The target is a nickel uptake substrate-specific transmembrane region from Grimontia, and the sequence shown may be only one domain of it. The binder is an antibody Fv, with a heavy chain (HC) and a light chain (LC). Residues are numbered sequentially along each chain.

Target: MKKTLATALLMLAASPVFAANTDITVVPVPGGAFVTVTQDGQPLEGTEVVTKPEIFGAKVTDDQGRAFFSASPQITQRVEFSVTDTDGHKVSQTRTIERRE

Starting binder: VH: EVQLVQSGAEVKKPGESLKISCKGSGYTFTSYYIGWVRQMPGKGLEWMGIINPDSSNTRYSPSFQGQVTISADKSISTAYLQWSSLKASDTAMYYCARAPKRRSGNAFDIWGQGTMVTVSS VL: DIQMTQSPSTLSASVGDRVTITCRASQSIGKFVAWYQQRPGKAPKLLIYKASTLQSGVPSRFSGSGSGTEFTLTISSLQPDDFATYYCQHTVRGSPTLTFGQGTKVEIK

Structure prediction before any mutation:
Amino acid sequence: MKKTLATALLMLAASPVFAANTDITVVPVPGGAFVTVTQDGQPLEGTEVVTKPEIFGAKVTDDQGRAFFSASPQITQRVEFSVTDTDGHKVSQTRTIERRE
Amino acid sequence: EVQLVQSGAEVKKPGESLKISCKGSGYTFTSYYIGWVRQMPGKGLEWMGIINPDSSNTRYSPSFQGQVTISADKSISTAYLQWSSLKASDTAMYYCARAPKRRSGNAFDIWGQGTMVTVSS
Amino acid sequence: DIQMTQSPSTLSASVGDRVTITCRASQSIGKFVAWYQQRPGKAPKLLIYKASTLQSGVPSRFSGSGSGTEFTLTISSLQPDDFATYYCQHTVRGSPTLTFGQGTKVEIK
């Protein structure tokens, strides 16, 4: 009885631990965005963050997993910010980036 | 001792297939990426692609996409580089190298000894 | 793609000389560059990663510096075993290619 319940709980806890979770967080500001990239809750440095459309270009995250985008877009528009890890797994967030005055 | 040991030198004719190997030992094979690097005679280093041996997910340099296949068998701690039809221009030294998955800067910290592939008419 | 351009392509030096090799990236890559040494007939060997971090077992006469787009490898006092070809490489995670520079051959004067 007791051993069976403990075994079931261990199986449930084991599955999420082996997933590599790359996350991107995009905080828009006028004309740009602050981007943070983590993997399993830790900053992911040295990672290229790309944009679609490409008006913002690409930037490489610093030691804190951060990149700052500042462009002067001519129109307010939706911009996809994405990373592709070495696995080829893509994660992205799309945000509305307002034209800077 | 951490090492990558590659299969031996190959002499082939154009049109033949080839699969060369890179066996890791002394470390947890699935904790590192394996990259492949070409060096043509008298030339520099060219990155061909990289594989995650745990998932088999692969990325290729655009110059090599569709030209070679990178694969791995994690049960025997081995990565592979494969051609379906060799060309004389494939004559080169081929290195495998490992890179950390979670450390900053995916530098290749351990290299295989190289596999010389000679393709001649 | 991020392109890496090394200079010089070749240099002649004597044992004891201070040698500096430069690598320029086509866009800012932070500090995410590695340096390798390749002696004739041997596999490459990692010297420096993250621009300035010395790989374990590498002699302290090797040092690296730079950030952004410009990086240097310095050998403070060249030794006989240091006559080799040196390569930089960007190590930016997720980039489509992990491009090497074209190499710098350090020859005996």
């Amino acid at each position: 009885m007791k051993k069976t319940l403990a075994t079931a709980l261990l199986m449930l806890a084991a599955s999420p631990v082996f997933a590599a979770n790359t996350d991107i967080t995009v905080v828009p500001v006028p004309g740009g965005a602050f981007v943070t990239v983590t993997q399993d809750g830790q900053p992911l440095e040295g990672t290229e963050v790309v944009t679609k459309p490409e008006i913002f270009g690409a930037k490489v995250t610093d030691d804190q997993g951060r990149a700052f985008f500042s462009a002067s877009p001519q129109i307010t528009q939706r911009v996809e910010f994405s990373v592709t890890d070495t696995d080829g797994h893509k994660v992205s967030q799309t945000r509305t980036i307002e034209r800077r005055e | 001792e951490v090492q990558l040991v590659q299969s031996g030198a190959e002499v082939k004719k154009p049109g033949e297939s080839l699969k060369i190997s890179c066996k890791g030992s002394g470390y947890t094979f699935t904790s590192y990426y394996i990259g492949w690097v070409r060096q043509m005679p008298g030339k520099g280093l060219e990155w061909m692609g990289i594989i995650n041996p745990d998932s088999s997910n692969t990325r290729y340099s655009p110059s090599f996409q569709g030209q070679v296949t990178i694969s791995a068998d994690k049960s025997i701690s081995t990565a592979y580089l494969q051609w379906s039809s060799l060309k004389a221009s494939d004559t080169a030294m081929y290195y495998c190298a490992r890179a950390p998955k979670r450390r900053s800067g995916n530098a290749f910290d351990i290299w295989g000894q190289g596999t010389m592939v000679t393709v001649s008419s | 793609d991020i392109q890496m351009t090394q200079s010089p392509s070749t240099l002649s030096a004597s044992v004891g000389d201070r040698v500096t090799i430069t690598c320029r990236a086509s866009q800012s890559i932070g500090k995410f560059v590695a340096w390798y040494q390749q002696r004739p007939g041997k596999a490459p060997k990692l010297l420096i990663y993250k621009a300035s971090t010395l790989q374990s077992g590498v002699p302290s006469r090797f040092s690296g510096s730079g950030s952004g787009t410009e990086f240097t490898l310095t050998i403070s006092s060249l030794q006989p075993d240091d006559f080799a070809t040196y390569y930089c490489q960007h190590t930016v995670r997720g980039s489509p290619t992990l491009t090497f520079g074209q190499g710098t051959k350090v020859e005996i004067k």

The site combines strands and loops. It includes E45, G46, T47 and E48, then V60 to D63, then T84 to G88. Acidic side chains are plentiful, with V60 and L44 as greasy spots among them. Every structure and every outcome below is computed, and nothing has been measured in a laboratory. Each step is compared with the incumbent, the best design so far.

I wonder if you could help me understand the effect of HC A99->G, LC G30->M and LC R93->F together on how well the binder recognises the target.

Prediction: Recognition suffers, and the incumbent stays. HC 99 has no steady target contact before or after. LC M30 gains packing on V60 and D62. LC F93 keeps its packing on L44 and T47 and its backbone H-bonds with G46 and E48, and adds T86, but R93's side-chain H-bond to T47 goes. With gains beside one loss, the contacts do not really explain the result.

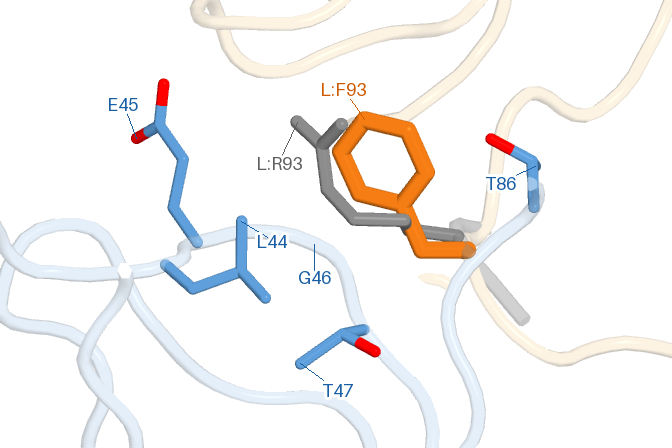
LC R93->F near target L44, T47 and T86, with the old side chain gray, the new one orange and the target's residues blue. Here and below, any dashes link polar atoms that lie close in one sampled model; the discussion ignores those that don't recur across predictions.

Kindly let me know what you would expect HC Y33->K, HC I50->V and LC R93->I to do to the strength of binding, if anything.

Prediction: Probably weaken it; the incumbent stays. HC Y33 and I50 both pack on T86, whereas K33 only grazes it and V50 loses it. HC N52 stops packing on D87. LC I93 keeps the backbone H-bonds with G46 and E48 and packs on G46, T47 and T86, but loses L44 and the H-bond to T47. Thinner heavy-chain packing around T86 is a plausible reason.

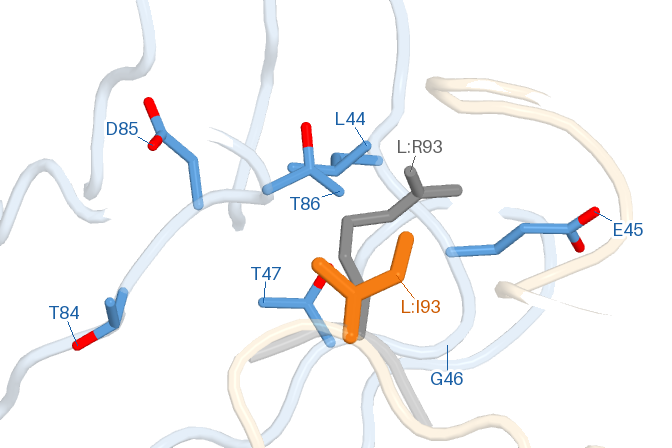
LC R93->I near target G46, T47 and T86.

Up, down, or flat: binding after HC Y33->R, HC N52->Y, LC K50->R and LC V92->H?

Prediction: Down, by a large margin; the incumbent stays. The model settles on no trustworthy pose, so only the old contacts can be described. HC Y33 packs on T86, HC N52 packs on and H-bonds to D87, LC K50 forms a salt bridge with E45, and LC V92 packs on E48 and V60. Polar H92 may suit greasy V60 less well than valine does, but four substitutions share the blame.

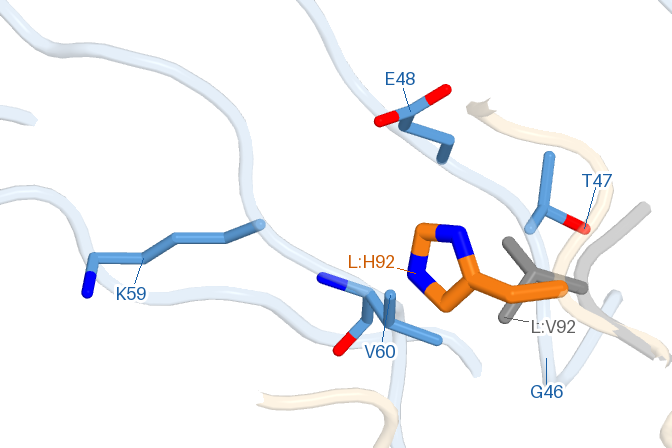
LC V92->H near target E48 and V60, with the variant laid onto the earlier design's pose.

Would one anticipate the variant with HC R59->A, HC R102->H, LC F32->T and LC R93->S to bind the target less well than the incumbent?

Prediction: Yes, much weaker binding is anticipated, and the incumbent stays. Again the pose cannot be trusted. At stake are HC R59's packing on T86, HC R102's salt bridge with D40, LC F32's packing on E45, G46 and V60, and LC R93's contacts with L44, T47 and the G46–E48 stretch. Small T32 lacks the ring that covers V60, which may contribute.

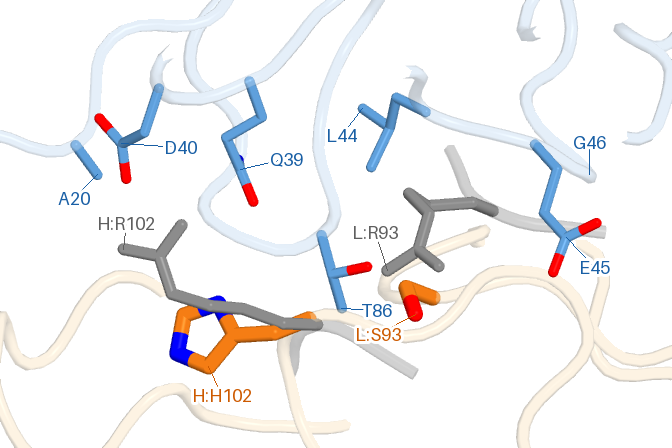
LC R93->S and HC R102->H near target D40, L44 and G46, with the variant laid onto the earlier design's pose.

May I ask you to tell me whether the variant with LC R93->F and LC S95->Y binds the target less or more avidly than the incumbent?

Prediction: Far less avidly; the incumbent stays, and no reliable pose emerges. LC R93 holds L44, T47, G46 and E48, while LC S95 merely brushes E48. R93->F kept its backbone H-bonds in the first step, so the much bulkier Y95 is a suspect, perhaps through crowding. No variant isolates it.

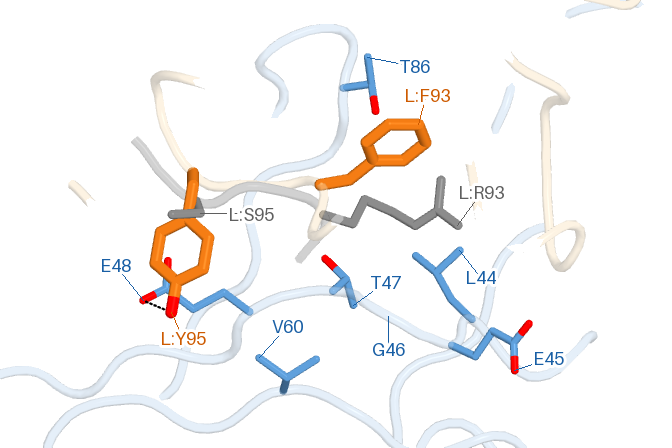
LC R93->F and LC S95->Y near target T47, E48 and T86.

Would the variant with LC G30->L and LC F32->Y be a stronger or a weaker candidate for binding the target?

Prediction: Stronger, it seems, and it becomes the incumbent. LC G30 touches nothing steadily, while L30 packs on V60 and D62. LC Y32 keeps F32's packing on E45, G46 and V60 and adds an H-bond to E45. HC R59 also reaches D87. A likely reason is added greasy cover plus a polar group on a retained ring, though the two changes are not separated.

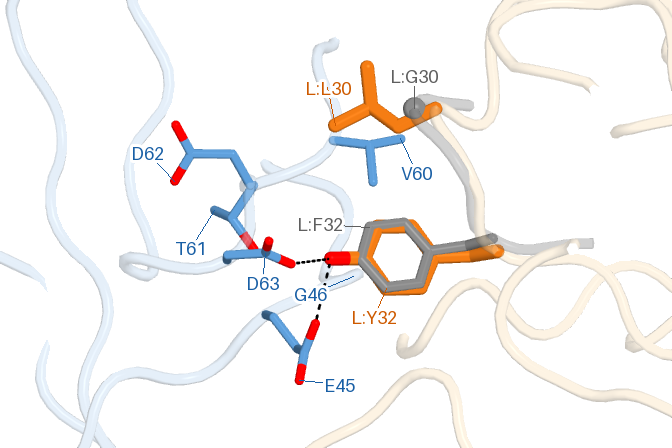
LC F32->Y and LC G30->L near target E45, V60 and D62.

I wonder if you could help me understand the effect of HC T58->S, HC R102->G, HC S104->T and LC V92->F on how well the binder recognises the target.

Prediction: Recognition suffers badly; the incumbent stays. The new pose is too uncertain to read. Beforehand, HC T58 grazes D87, HC R102 forms a salt bridge with D40, HC S104 has no steady contact, and LC V92 packs on E48 and V60. Phenylalanine is much larger than valine and may not fit there, but that remains a guess among four changes.

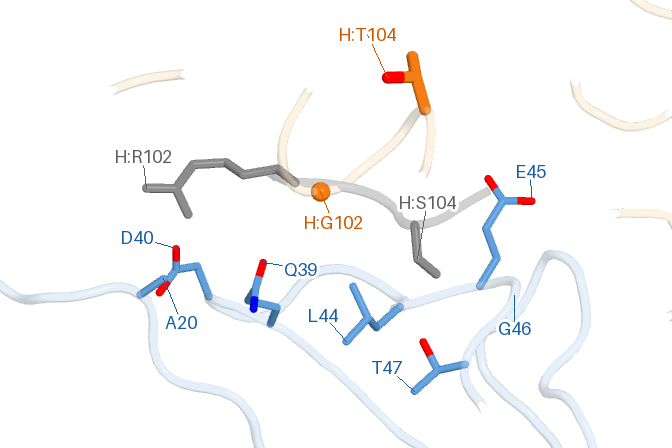
HC R102->G and HC S104->T near target D40 and E45, with the variant laid onto the earlier design's pose.

Kindly let me know what you would expect LC I29->V, LC Y32->W and LC R93->E to do to the strength of binding, if anything.

Prediction: Probably weaken it greatly; the incumbent stays. No dependable pose is found. In the incumbent, LC I29 brushes V60, Y32 packs on E45, G46 and V60 and H-bonds to E45, and R93 forms a salt bridge with D85. E93 would put negative charge near acidic D85, so repulsion is a reasonable inference.

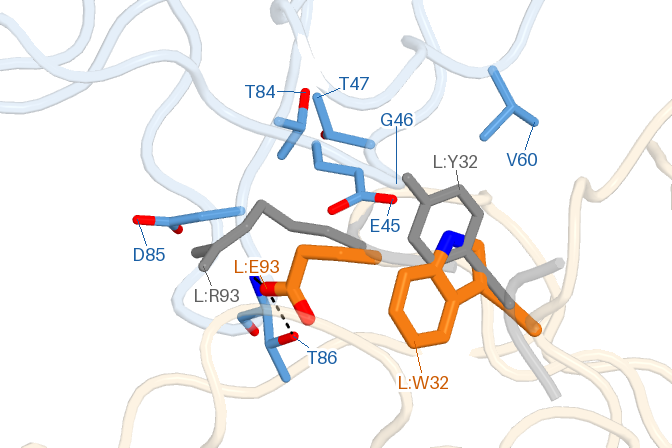
LC R93->E and LC Y32->W near target E45, V60 and D85.

Up, down, or flat: binding after LC L30->M, LC K31->Y and LC Y32->F?

Prediction: Down; the incumbent stays. LC M30 holds V60 and D62 just as L30 does. LC K31 loses its salt bridge with D63, and Y31 only skims D62 and D63. LC F32 keeps the packing but not the H-bond to E45. HC R59 gains an H-bond to the backbone of T86. The lost charge pair and H-bond probably outweigh that gain.

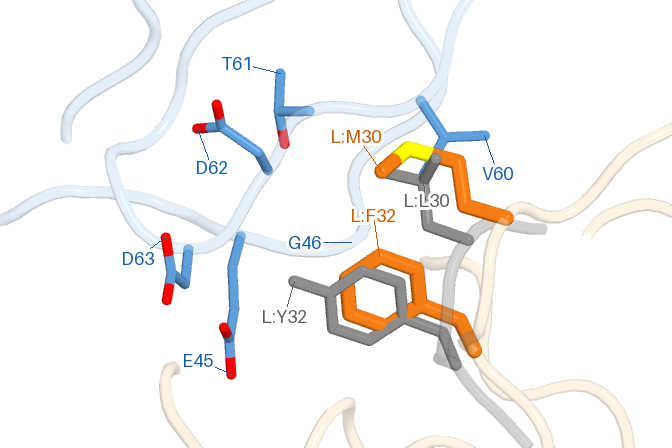
LC Y32->F and LC L30->M near target E45, V60 and D62.

Would one anticipate the variant with HC I50->L, LC L30->Q, LC Y32->F and LC K50->M to bind the target less well than the incumbent?

Prediction: Yes, weaker binding is anticipated, and the incumbent stays. HC L50 only grazes T86. LC Q30 still packs on V60 and D62 and adds an H-bond to the backbone of V60. LC F32 loses the H-bond to E45, and M50 loses the salt bridge with it. Salt bridges from HC R102 to D40 and LC K31 to D63 also vanish, while HC R103 gains packing on Q42 and L44. Uncharged M50 cannot pair with E45, a likely part of the cost.

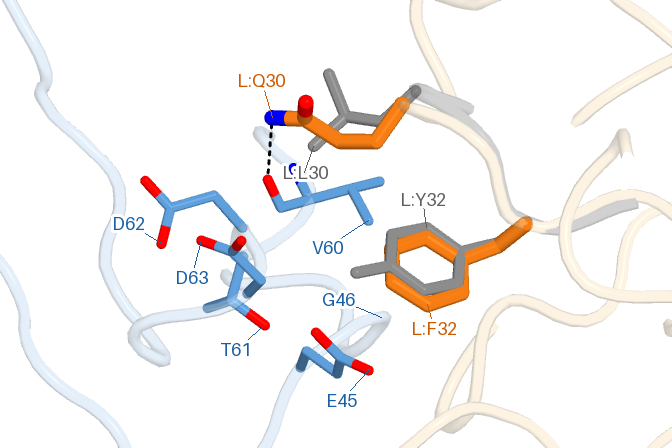
LC Y32->F and LC L30->Q near target E45, V60 and D62.

May I ask you to tell me whether the variant with HC N57->R, HC R59->F, LC R93->H and LC S95->K binds the target less or more avidly than the incumbent?

Prediction: Less avidly; the incumbent stays. HC R57 packs on G88 instead of D87, F59 leaves D87 to skim G88, and I50 loses T86. LC H93 keeps its backbone H-bonds and T47, and H-bonds to the backbones of T84 and D85, but gives up L44 and the D85 salt bridge. LC K95 gains packing and a salt bridge with E48. That charge match is sensible, yet looser heavy-chain contact may outweigh it.

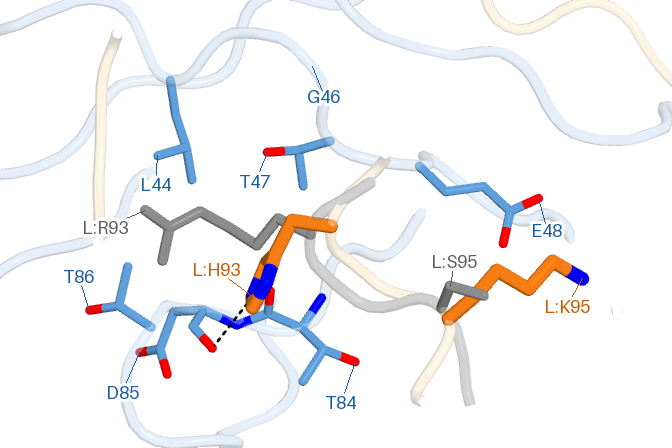
LC R93->H and LC S95->K near target T47, E48 and D85.

Would the variant with HC N57->K, HC G105->N and LC I29->F be a stronger or a weaker candidate for binding the target?

Prediction: Much weaker, it seems; the incumbent stays. HC K57 still packs on D87, and HC 105 has no steady contact either way. LC F29 now packs on V60, while L30 loses V60 and Q27 loses its H-bond to E48. LC Y32 gains H-bonds to the backbones of G46 and T61. Bulky F29 may displace L30, but these contacts do not account for so large a drop.

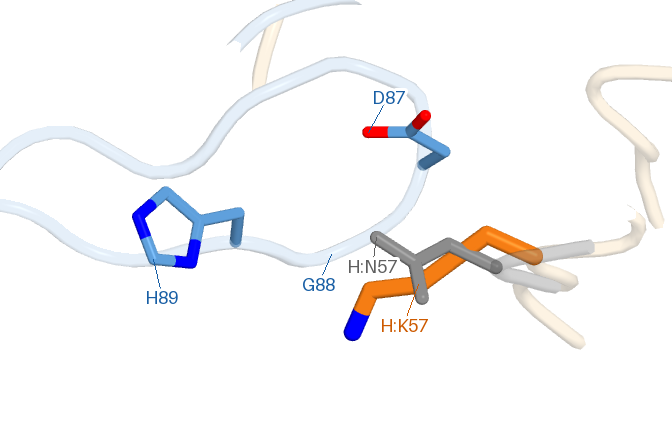
HC N57->K near target D87 and G88.

I wonder if you could help me understand the effect of HC R103->Y and LC R93->I on how well the binder recognises the target.

Prediction: Recognition looks essentially the same, so the incumbent stays. HC R103 has no steady contact, and Y103 just skims Q42 and E45. LC I93 gives up the salt bridge with D85 but packs on L44, T47 and D85 and keeps the backbone H-bonds with G46 and E48. HC R102 loses D40. The retained packing and backbone H-bonds may offset the lost charge pairs.

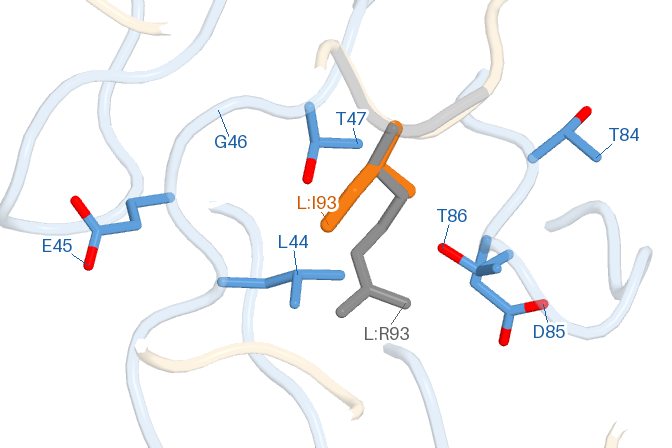
LC R93->I near target L44, T47 and D85.

Kindly let me know what you would expect HC Y33->W, LC K31->Y and LC Y32->F to do to the strength of binding, if anything.

Prediction: Probably weaken it; the incumbent stays. HC W33 keeps T86 but drops D87, which HC R59 also loses. LC Y31 packs on D62 and H-bonds to the backbone of D63, without K31's salt bridge. LC F32 again lacks the H-bond to E45. HC N57 gains an H-bond to the backbone of D87, and HC G105 a backbone H-bond to E45. Losing K31's positive charge beside acidic D63 is a plausible cause.

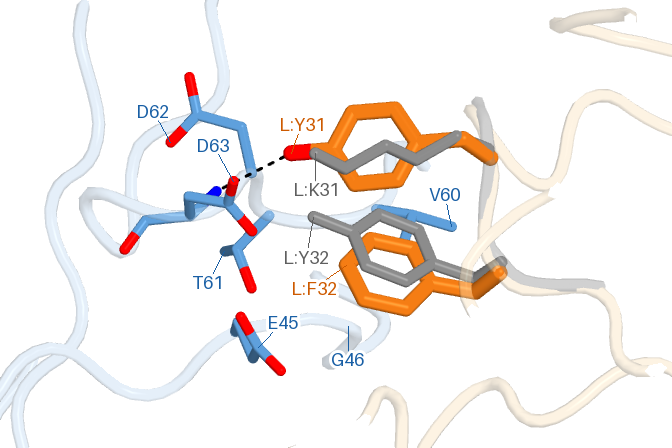
LC Y32->F and LC K31->Y near target E45, D62 and D63, with the old binder laid onto the new pose.

Up, down, or flat: binding after HC Y33->L, HC N52->H, HC G105->P and LC R93->Q?

Prediction: Up, and this is the new incumbent. HC L33 loses steady contact, and I50, N57 and R59 lose their packing. HC H52 packs on T86 and D87 and H-bonds to the backbone of T86, replacing N52's H-bond to D87. P105 skims E45 and G46, and K101 gains a salt bridge with D87. LC Q93 keeps the backbone H-bonds, packs on T47 and T86, and H-bonds to T47 and the backbone of T84, without R93's hold on L44 and D85. Q93's uncharged polarity may suit this stretch, but credit is shared.

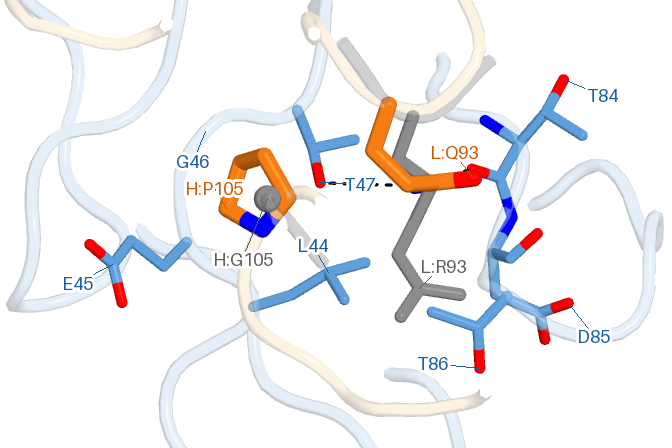
LC R93->Q and HC G105->P near target E45, T47 and T84.

Would one anticipate the variant with HC H52->N, LC P96->Y and LC T97->P to bind the target less well than the incumbent?

Prediction: No; one would anticipate better binding, and it becomes the incumbent. HC N52 H-bonds to D87 and to the backbone of T86, though H52's packing goes. HC L33 now packs on T86, S55 packs on D87, and N57 H-bonds to the backbone of T86. HC K101 loses its salt bridge with D87, and LC Q93 its H-bond to T47. LC Y96 and P97 make no steady contact. Smaller N52 may leave room for its neighbours, but the light-chain changes cannot be ruled out.

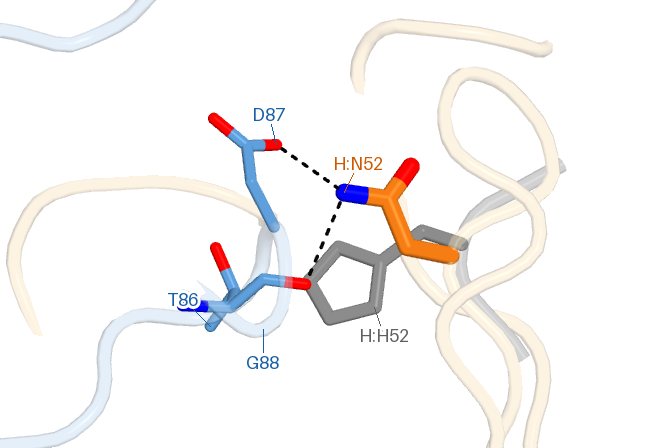
HC H52->N near target T86 and D87.

May I ask you to tell me whether the variant with HC K101->P and LC V92->A binds the target less or more avidly than the incumbent?

Prediction: Far less avidly; the incumbent stays. HC K101's backbone H-bond to T86 disappears with P101. LC A92 keeps V60 but loses E48, and L30 loses V60. HC P105 gains packing on E45. Alanine's smaller side chain probably fills less space, and the lost backbone H-bond may matter too.

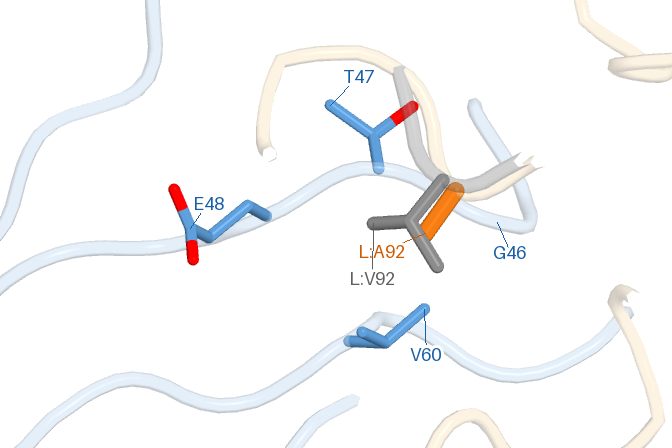
LC V92->A near target E48 and V60.

The overall best is therefore the design with HC N52, LC Y96 and LC P97, predicted to be far better than the start.

Final binder: VH: EVQLVQSGAEVKKPGESLKISCKGSGYTFTSYLIGWVRQMPGKGLEWMGIINPDSSNTRYSPSFQGQVTISADKSISTAYLQWSSLKASDTAMYYCARAPKRRSPNAFDIWGQGTMVTVSS VL: DIQMTQSPSTLSASVGDRVTITCRASQSILKYVAWYQQRPGKAPKLLIYKASTLQSGVPSRFSGSGSGTEFTLTISSLQPDDFATYYCQHTVQGSYPLTFGQGTKVEIK

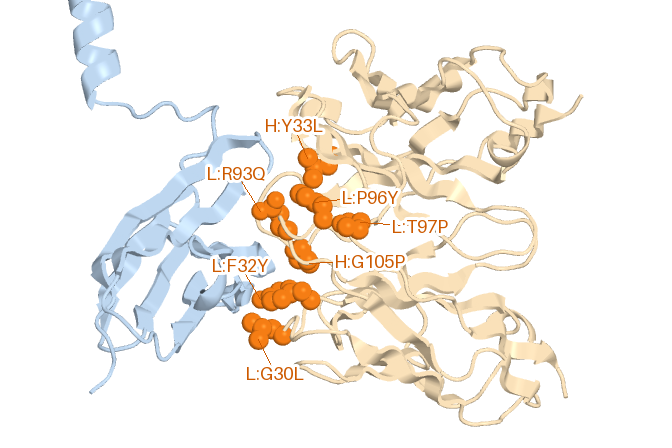
The whole final complex, with the target pale blue, the binder pale orange, and side chains that differ from the start as orange spheres.

What does this target want from a binder? On the light chain, the predictions favor a ring with a hydroxyl at Y32, over E45, G46 and V60; returning to F32 always accompanied a decline, never alone. They favor a greasy L30 against V60, and positive K31 and K50 facing D63 and E45. V92 looks demanding: histidine, phenylalanine and alanine each came with a large drop. Position 93 is more tolerant while its backbone H-bonds with G46 and E48 persist. Glutamine sits in the best design and isoleucine was once neutral, but glutamate is best avoided near D85. At 95, small serine is the safer choice.

On the heavy chain, small polar N52, S55 and N57 serve T86, D87 and G88, with L33 packing on T86. K101 contributes a backbone H-bond to T86, so proline there is a risk. R102 H-bonds to T86 and pairs with D87 in the final model; histidine and glycine there both accompanied large drops. Most of these changes came in company, so each lesson is a lean, not a proof.